The target was a polyhydroxyalkanoic acid system protein from Planctomycetia, and the sequence used may represent only one of its domains. Its site combined helical surfaces with neighbouring strands and loops.

Target sequence: MIKRYSYQLLTAVADLQTEIYKHTKKPSMPKLLTAVEHSLGKESAKATLSSFMDEALQTYGDSVDDVQSQWNDYELEFSFKAMGMTVSGQLIVADDVVTVNGKIPFALSMFRGKIERTMEDALRKALQ

Starting antibody Fv, heavy and light variable domains: VH: QVQLQQSGAEVKKPGSSVKVSCKASGGNFVFSGISWVRQAPGQGLEWMGGITILPGTTNYAQKFQGRVTITADESTSTAYMELSSLRSEDTAVYYCAQGFLTPLRLGYWGKGTLVTVSS VL: SYVLTQPPSASGTPGQRVAISCSGSNSNLGRFDIHWYQQLPGAAPKLLIYSNNKRASGVPDRFSGSNSGTSASLAISRLQSEDEADYYCAAEDSSRNILVFGGGTKVTVL

Co-folded model of the target and the binder:
């Protein structure tokens, strides 16, 4: 009797200590990945997306902190701070597709699919 | 350019409720936060509460907890504020205001909706 | 319930500098991001300064903000007649996801 309960208690304590360790480690930010097909060719798509991004900055620039964006050939690197966390990503322009990859705050991880669909819809409209 | 169009002025009796609408255009509603801020005649600004659209989370000022309900309809890009158990001191202009990913930094404002509560 | 206190009024002549203080219920104002809103007579509020010291789009550089950790301040240099308005500080409490406005300061240009 006493030996059995003591063993079970020691096992439960070890399991609890393991769970405390896991919960004290901050998980990495969830990743986004989406792609939108187009028929513009990469030069026209880049020009269109540059104008789209400029318009977004004009609309939302006062709502976020530390906005940065930089083109390198056909790759746009961007970042900003919102809700105290850095949001960052990369937009890659090819002749027939635009790919977006990025990181979002962990608190929004369950909405990843909705965020991706919303971005896809916005990009499709811009690239039409 | 975000624009916020609010519903028209209302006259209400004490003890009733009012629901004010705020339709957003020109931005992406999914990535927004909406706050409601009121201003009684000759008085300062008072934050009532807000909603962050993507998670759907609402937060209310303690003073209004239990009397205010903030909702949003993504299909119409419209936020709502309902204030119940109206009193004469609830007579004010009610503003909706919008931020990006947060209802706590308000870059775009509606023109306000006058709600008059008279006995 | 956190309270932000502003002077009820401030005044200056054209060309002068006017400063508006914003203090909290306790001395730990540095835990908040402080925003400033301008309200012209008969108009809706307008974001002026955000995140303590950053100017909103289209705001002249004669407007500046600061947060020392115990007090926040809005300064208007080279005061102009169109600066006559009400000014509100606001504390963003990200831990509770709430916003608190100060009582407002009426700036008069003499």
């Amino acid at each position: 009797m006493i030996k059995r309960y003591s063993y079970q208690l020691l096992t439960a304590v070890a399991d609890l200590q393991t769970e405390i360790y896991k919960h004290t480690k901050k998980p990495s930010m969830p990743k986004l990945l989406t792609a939108v097909e187009h028929s513009l060719g990469k030069e026209s798509a880049k020009a269109t997306l540059s104008s789209f991004m400029d318009e977004a900055l004009q609309t939302y620039g006062d709502s976020v902190d530390d906005v940065q964006s930089q083109w390198n050939d056909y790759e746009l690197e961007f970042s900003f701070k919102a809700m105290g966390m850095t949001v960052s990503g990369q937009l890659i322009v090819a002749d027939d597709v635009v790919t977006v990859n990025g990181k979002i705050p962990f608190a929004l991880s369950m909405f990843r699919g909705k965020i991706e669909r919303t971005m896809e819809d916005a990009l499709r409209k811009a690239l039409q | 350019q975000v624009q916020l169009q609010q519903s028209g002025a209302e006259v209400k009796k004490p003890g009733s409720s009012v629901k004010v609408s705020c339709k957003a255009s020109g931005g992406n509603f999914v990535f927004s936060g909406i706050s409601w801020v009121r201003q009684a005649p000759g008085q300062g600004l008072e934050w009532m509460g807000g909603i962050t659209i993507l998670p759907g989370t609402t937060n209310y000022a303690q003073k209004f907890q239990g009397r205010v309900t903030i909702t949003a309809d993504e299909s119409t890009s419209t936020a709502y504020m309902e204030l119940s158990s109206l009193r004469s001191e609830d007579t004010a202009v009610y503003y909706c205001a919008q931020g990006f990913l947060t209802p706590l930094r308000l870059g775009y404002w509606g023109k306000g909706t006058l709600v008059t509560v008279s006995s | 319930s956190y309270v932000l206190t502003q002077p009820p009024s401030a005044s200056g002549t054209p060309g002068q500098r006017v400063a508006i203080s914003c203090s909290g219920s306790n001395s730990n104002l540095g835990r908040f991001d402080i925003h400033w809103y301008q309200q012209l007579p008969g108009a809706a509020p307008k974001l002026l300064i955000y995140s303590n010291n950053k100017r909103a789009s289209g705001v002249p550089d004669r407007f500046s903000g600061s947060n020392s950790g115990t007090s926040a301040s809005l300064a208007i240099s080279r005061l102009q007649s169109e600066d006559e308005a009400d000014y509100y500080c606001a504390a963003e409490d990200s831990s509770r996801n709430i916003l608190v406005f100060g009582g407002g300061t009426k700036v008069t240009v003499l």

Every structure and outcome described here was computed, and none rests on a binding measurement. Residues were numbered sequentially along each chain, without an antibody numbering scheme. Each round was built on and compared with the template, the best design up to that point. The first template was the starting antibody, which could not be placed reliably on the target.

Round 1 made the heavy-chain edit Arg105Ser, and predicted affinity was lower. The edit replaced a long, positive side chain in CDR-H3 with a small neutral one. Neither design had a dependable pose, so no particular contact could account for the decline.

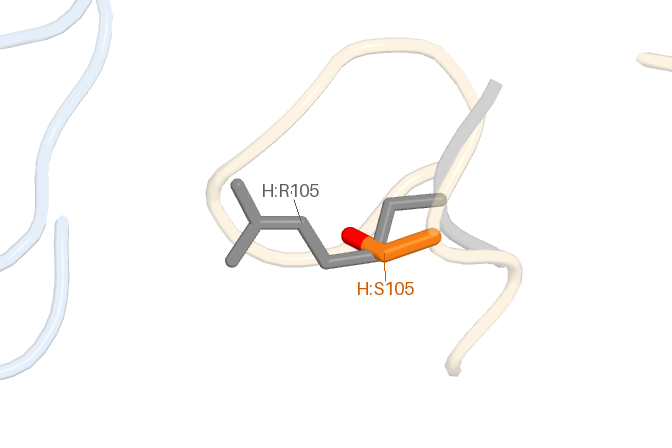
Heavy-chain Arg105Ser, with the old binder overlaid on the new pose; in close-ups the old side chain is gray, the new one orange and any nearby target residues blue. Here and below, any dashes link polar atoms that lie close in one sampled model; the discussion ignores those that don't recur across predictions.

In round 2, light-chain Ser51Lys left predicted affinity about the same. It added positive charge to CDR-L2, but the binding mode remained unresolved, and Ser51 was kept.

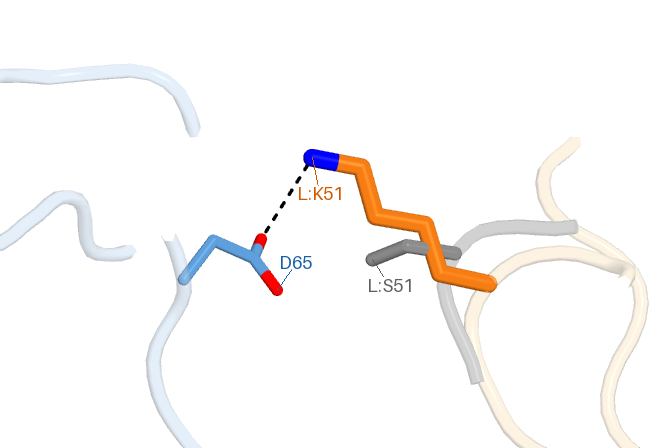
Light-chain Ser51Lys with target Asp65.

Light-chain Ser57Tyr, in round 3, was disfavored by the calculation. A bulky aromatic ring took the place of a small hydroxyl side chain in CDR-L2. With both poses uncertain, the structural cause was unclear.

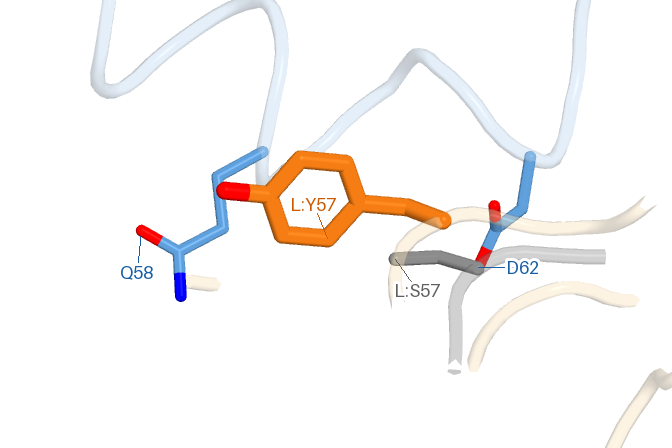
Light-chain Ser57Tyr with target Gln58 and Asp62.

The round 4 variant, heavy-chain Val30Ala + Arg105Lys, was predicted to bind more weakly. It trimmed a nonpolar CDR-H1 side chain and exchanged one positive group for another in CDR-H3. Again no reliable pose emerged, and the effects of the two edits could not be separated.

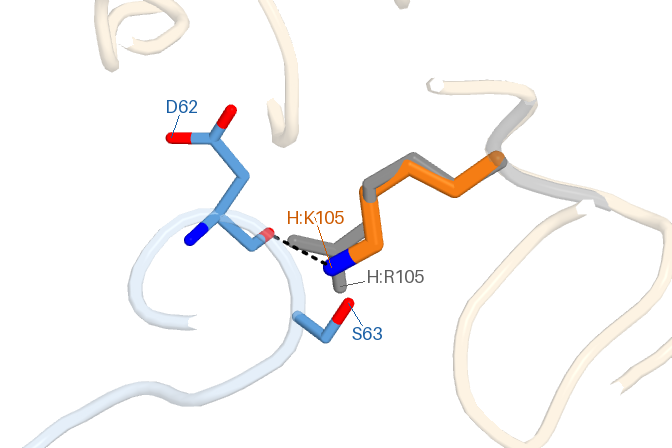
Heavy-chain Arg105Lys with target Asp62 and Ser63, the old binder overlaid on the new pose.

Round 5 introduced heavy-chain Ser32Asp, for which predicted affinity was higher. The antibody now adopted a defined pose, although Asp32, in CDR-H1, made no consistent contact with the target. Any benefit was presumably indirect, perhaps through the conformation of the loop. This variant became the template.

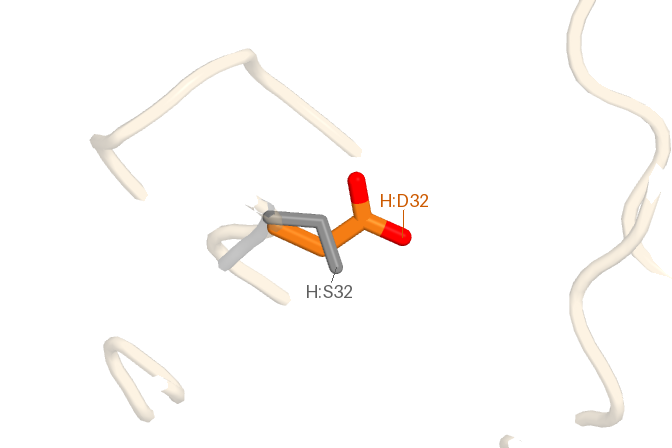
Heavy-chain Ser32Asp, with no target residue near enough to be drawn.

In round 6, heavy-chain Asp32Ser + Thr52Ile made little difference to predicted affinity. Position 32 stayed out of contact. In CDR-H2, Ile52 rested against target Met83, which threonine had not steadily reached, while heavy-chain Arg105 lost a hydrogen bond to the backbone of target Asp62. The isoleucine may have offset the return to serine, but the template was retained.

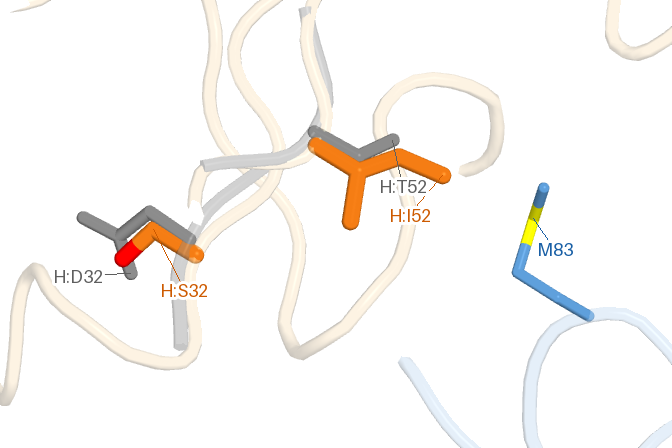
Heavy-chain Asp32Ser + Thr52Ile with target Met83.

With heavy-chain Phe31Leu in round 7, predicted affinity was much lower. The CDR-H1 phenylalanine had lain against Ile115 and Thr118 on a target helix, and the leucine variant had no reliable pose. Because leucine is also hydrophobic, the size or flat shape of the ring probably mattered.

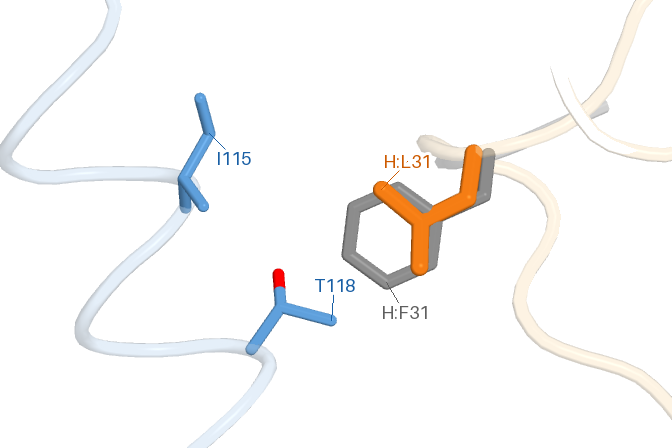
Heavy-chain Phe31Leu with target Ile115 and Thr118.

Round 8 tested heavy-chain Asn28Arg, which was strongly disfavored by the calculation. Asn28, in CDR-H1, had touched target Thr118 and formed a hydrogen bond to target Tyr60 through its own backbone. With arginine, the pose became uncertain. A long, charged side chain may have been poorly suited to this largely nonpolar surface.

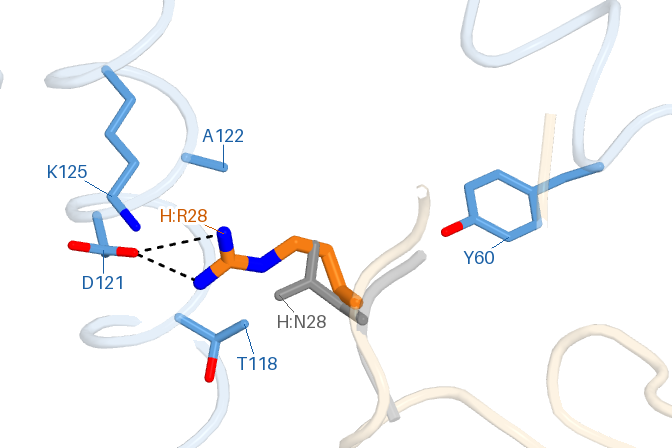
Heavy-chain Asn28Arg with target Tyr60, Thr118, Asp121, Ala122 and Lys125.

Heavy-chain Arg105Gly + light-chain Asp33Gln, the round 9 variant, was predicted to bind far more weakly, and its pose was no longer defined. In the template, Arg105 had formed hydrogen bonds to the backbone of target Asp62 and Ser63 and a salt bridge with target Asp65, none of which a glycine could supply. Light-chain Asp33, in CDR-L1, had lacked a lasting contact. Loss of the arginine was thus the likelier cause, though this round did not isolate it.

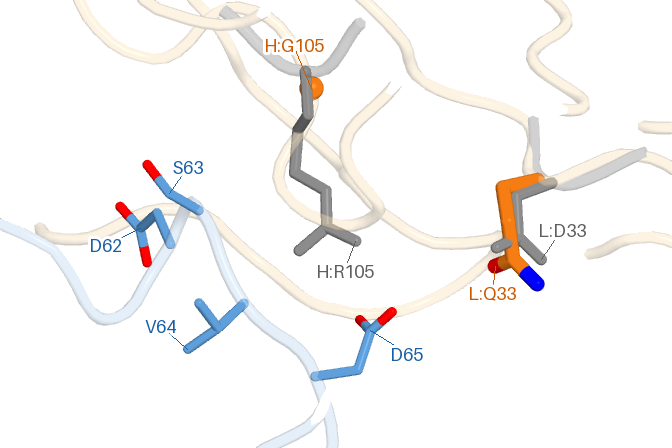
Heavy-chain Arg105Gly + light-chain Asp33Gln, overlaid on the earlier pose, with target Asp62, Ser63, Val64 and Asp65.

Round 10 combined heavy-chain Gly27His + light-chain Ser57Asn, and predicted affinity was essentially unchanged. His27, in CDR-H1, only grazed target Tyr60, as glycine had. Asn57 kept the bond from its backbone to target Asp62 but exchanged the serine's side-chain bond to that residue for one to the backbone of target Gln58. Heavy-chain Val30 gained contact with target Thr118, while heavy-chain Asn28 and Arg105 each lost a hydrogen bond. These changes appeared to balance, and neither edit was kept.

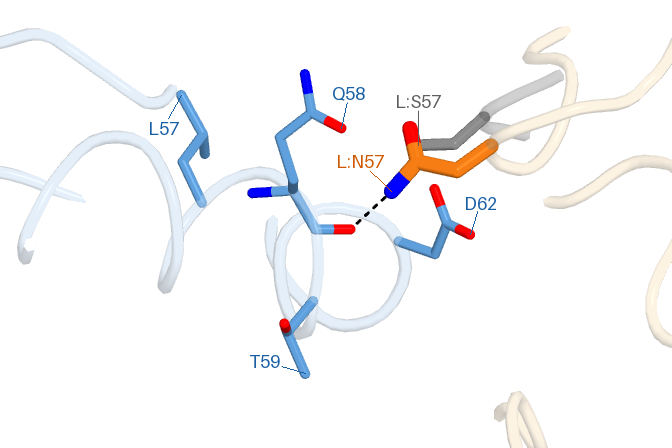
Light-chain Ser57Asn with target Leu57, Gln58, Thr59 and Asp62.

In round 11, heavy-chain Asn28Phe + light-chain Glu92Asp was favored by the calculation. Phe28 preserved the backbone hydrogen bond to target Tyr60 and, in place of the asparagine's contact with Thr118, settled against target Phe52, Tyr60 and Ala122. Heavy-chain Val30 took up Thr118, and several CDR-H3 contacts shifted or disappeared. Light-chain position 92, in CDR-L3, had no steady partner before or after. Burial of the ring in a nonpolar patch was the more plausible explanation, although it was not tested alone. Both edits entered the template.

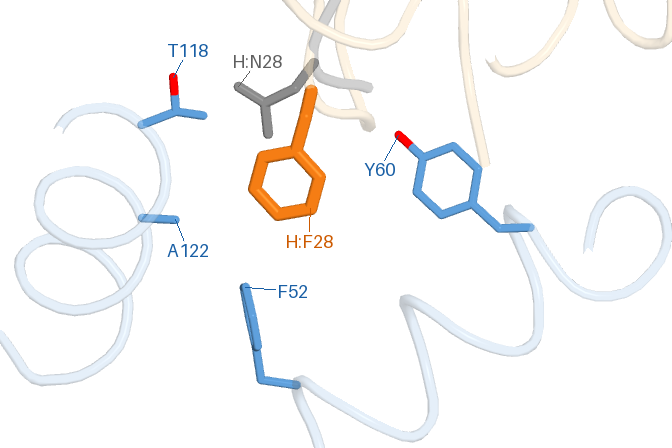
Heavy-chain Asn28Phe with target Phe52, Tyr60, Thr118 and Ala122.

Round 12 applied heavy-chain Thr52Ile + Pro55Met, and the variant was predicted to bind much more tightly. Pro55, in CDR-H2, had contacted target Phe111, whereas the longer, flexible methionine reached both Phe111 and Met83. Ile52 had no persistent contact this time. The pose also shifted, with heavy-chain Asp32 gaining a hydrogen bond to target Tyr60. Fuller coverage of the hydrophobic surface may have contributed, but the gain belonged to the pair, and both were carried forward.

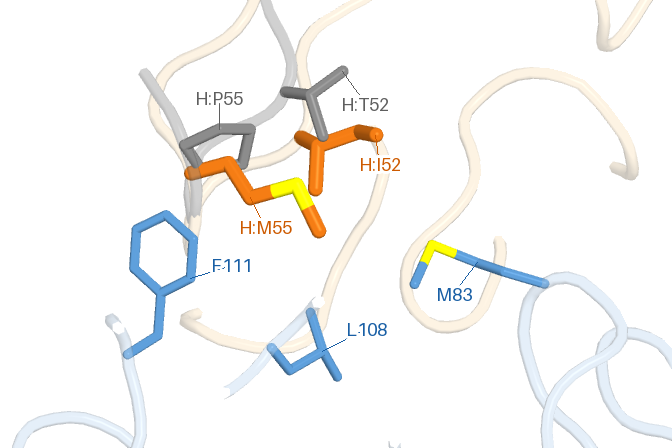
Heavy-chain Thr52Ile + Pro55Met with target Met83, Leu108 and Phe111.

For heavy-chain Asp32Ala, in round 13, predicted affinity was higher. Alanine gave up the hydrogen bond to target Tyr60 and made no regular contact of its own. Elsewhere, heavy-chain Tyr108 gained a hydrogen bond to the backbone of target Thr59, and light-chain Ser51 gained one to target Asp65, while heavy-chain Val2 and Phe100 each lost a contact. Since aspartate had earlier been favored over serine, the preference here probably depended on the surrounding residues and pose. Ala32 joined the template.

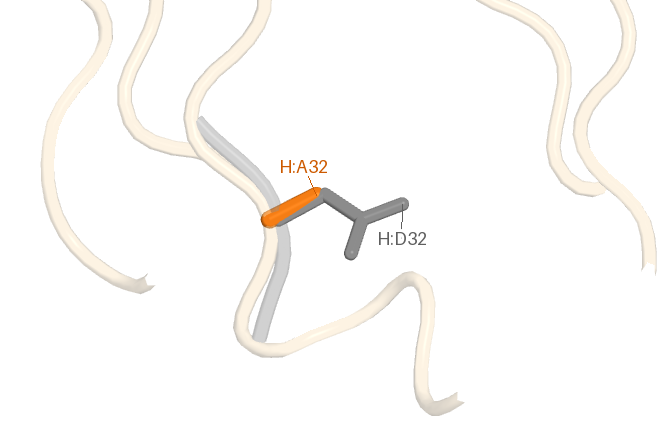
Heavy-chain Asp32Ala, with the old binder overlaid on the new pose and no target residue near enough to be drawn.

Heavy-chain Arg105Leu, in round 14, was heavily disfavored by the calculation. The arginine had bonded to the backbone of target Asp62, Ser63 and Val64 and paired with Asp65. Leucine merely brushed Asp62, and the bond between light-chain Ser51 and target Asp65 also vanished. This single edit supported the inference that the acidic stretch called for a positive hydrogen-bond donor, in keeping with the earlier variants that replaced Arg105.

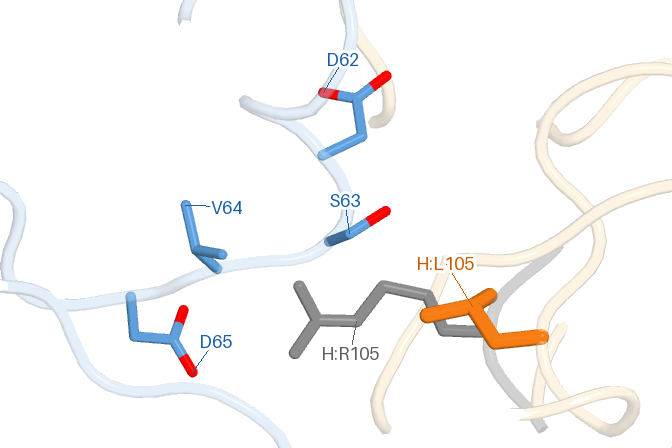
Heavy-chain Arg105Leu with target Asp62, Ser63, Val64 and Asp65.

Round 15 made heavy-chain Gly27Arg, and predicted affinity was far lower. Where glycine had scarcely reached target Tyr60, arginine lay against target Phe52, Glu55 and Ala122 and formed a salt bridge with Glu55. However, heavy-chain Tyr108 and light-chain Tyr50 and Ser51 lost their contacts with target Thr59, Asp62 and Asp65, respectively. Accommodating the arginine may have disturbed the wider interface, although the contacts did not fully explain so large a decline.

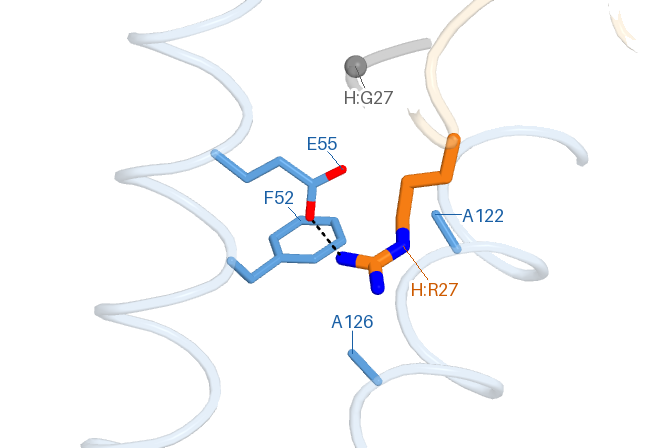
Heavy-chain Gly27Arg with target Phe52, Glu55, Ala122 and Ala126, the old binder overlaid on the new pose.

In round 16, the heavy-chain Leu101Phe variant was predicted to bind more weakly. The CDR-H3 leucine had contacted target Met83, and phenylalanine touched Ala82 as well. The added contact did not account for the outcome; the rigid ring may simply have fitted less well.

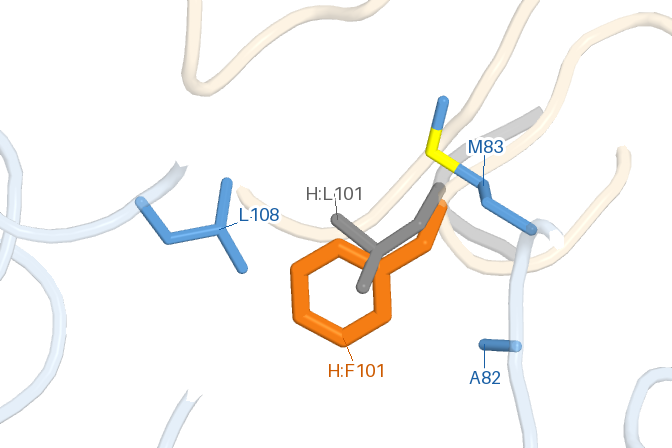
Heavy-chain Leu101Phe with target Ala82, Met83 and Leu108.

The best design overall was the template from round 13. Relative to the start, it carried heavy-chain Asn28Phe + Ser32Ala + Thr52Ile + Pro55Met and light-chain Glu92Asp. Its interface was modelled with confidence, and its predicted affinity was far higher.

Final sequence: VH: QVQLQQSGAEVKKPGSSVKVSCKASGGFFVFAGISWVRQAPGQGLEWMGGIIILMGTTNYAQKFQGRVTITADESTSTAYMELSSLRSEDTAVYYCAQGFLTPLRLGYWGKGTLVTVSS VL: SYVLTQPPSASGTPGQRVAISCSGSNSNLGRFDIHWYQQLPGAAPKLLIYSNNKRASGVPDRFSGSNSGTSASLAISRLQSEDEADYYCAADDSSRNILVFGGGTKVTVL

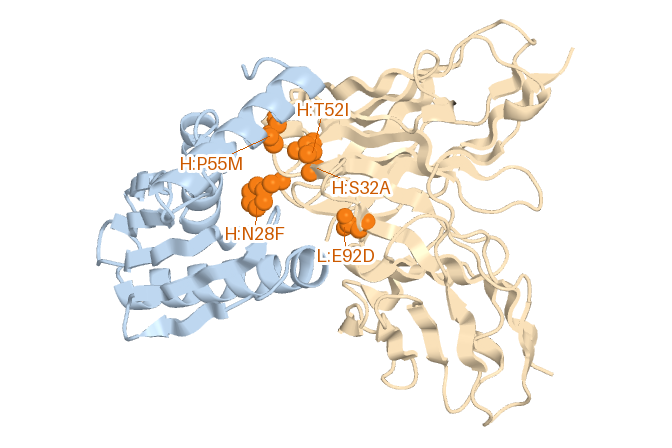
The final complex, with the target pale blue, the binder pale orange and the side chains that differ from the start shown as orange spheres.

Taken together, the predictions favored broad nonpolar coverage beside a polar anchor. Aromatic rings suited heavy-chain position 31, against target Ile115 and Thr118, and probably position 28, against target Tyr60 and Ala122. Heavy-chain Met55, adopted together with Ile52, spanned target Leu10, Met83, Leu108 and Phe111. Heavy-chain Leu54 and Phe100 added hydrophobic contacts but were never varied. Alanine was preferred to aspartate at heavy-chain position 32 in the final background.

The anchor was heavy-chain Arg105, which engaged both backbone and charge along the target stretch from Asp62 to Asp65. Light-chain Ser51, Lys54 and Ser57 supplied further polar partners for these aspartates. Light-chain Asp33 remained near the like charge of target Asp65, but was never edited alone.

The predictions argued against replacing heavy-chain Arg105, placing arginine at heavy-chain position 27 or 28, reducing heavy-chain Phe31 to leucine, or enlarging heavy-chain Leu101 to phenylalanine. Tyrosine at light-chain position 57 was also disfavored, though only tested before a pose was defined. An extra contact, even a salt bridge, did not by itself bring higher predicted affinity.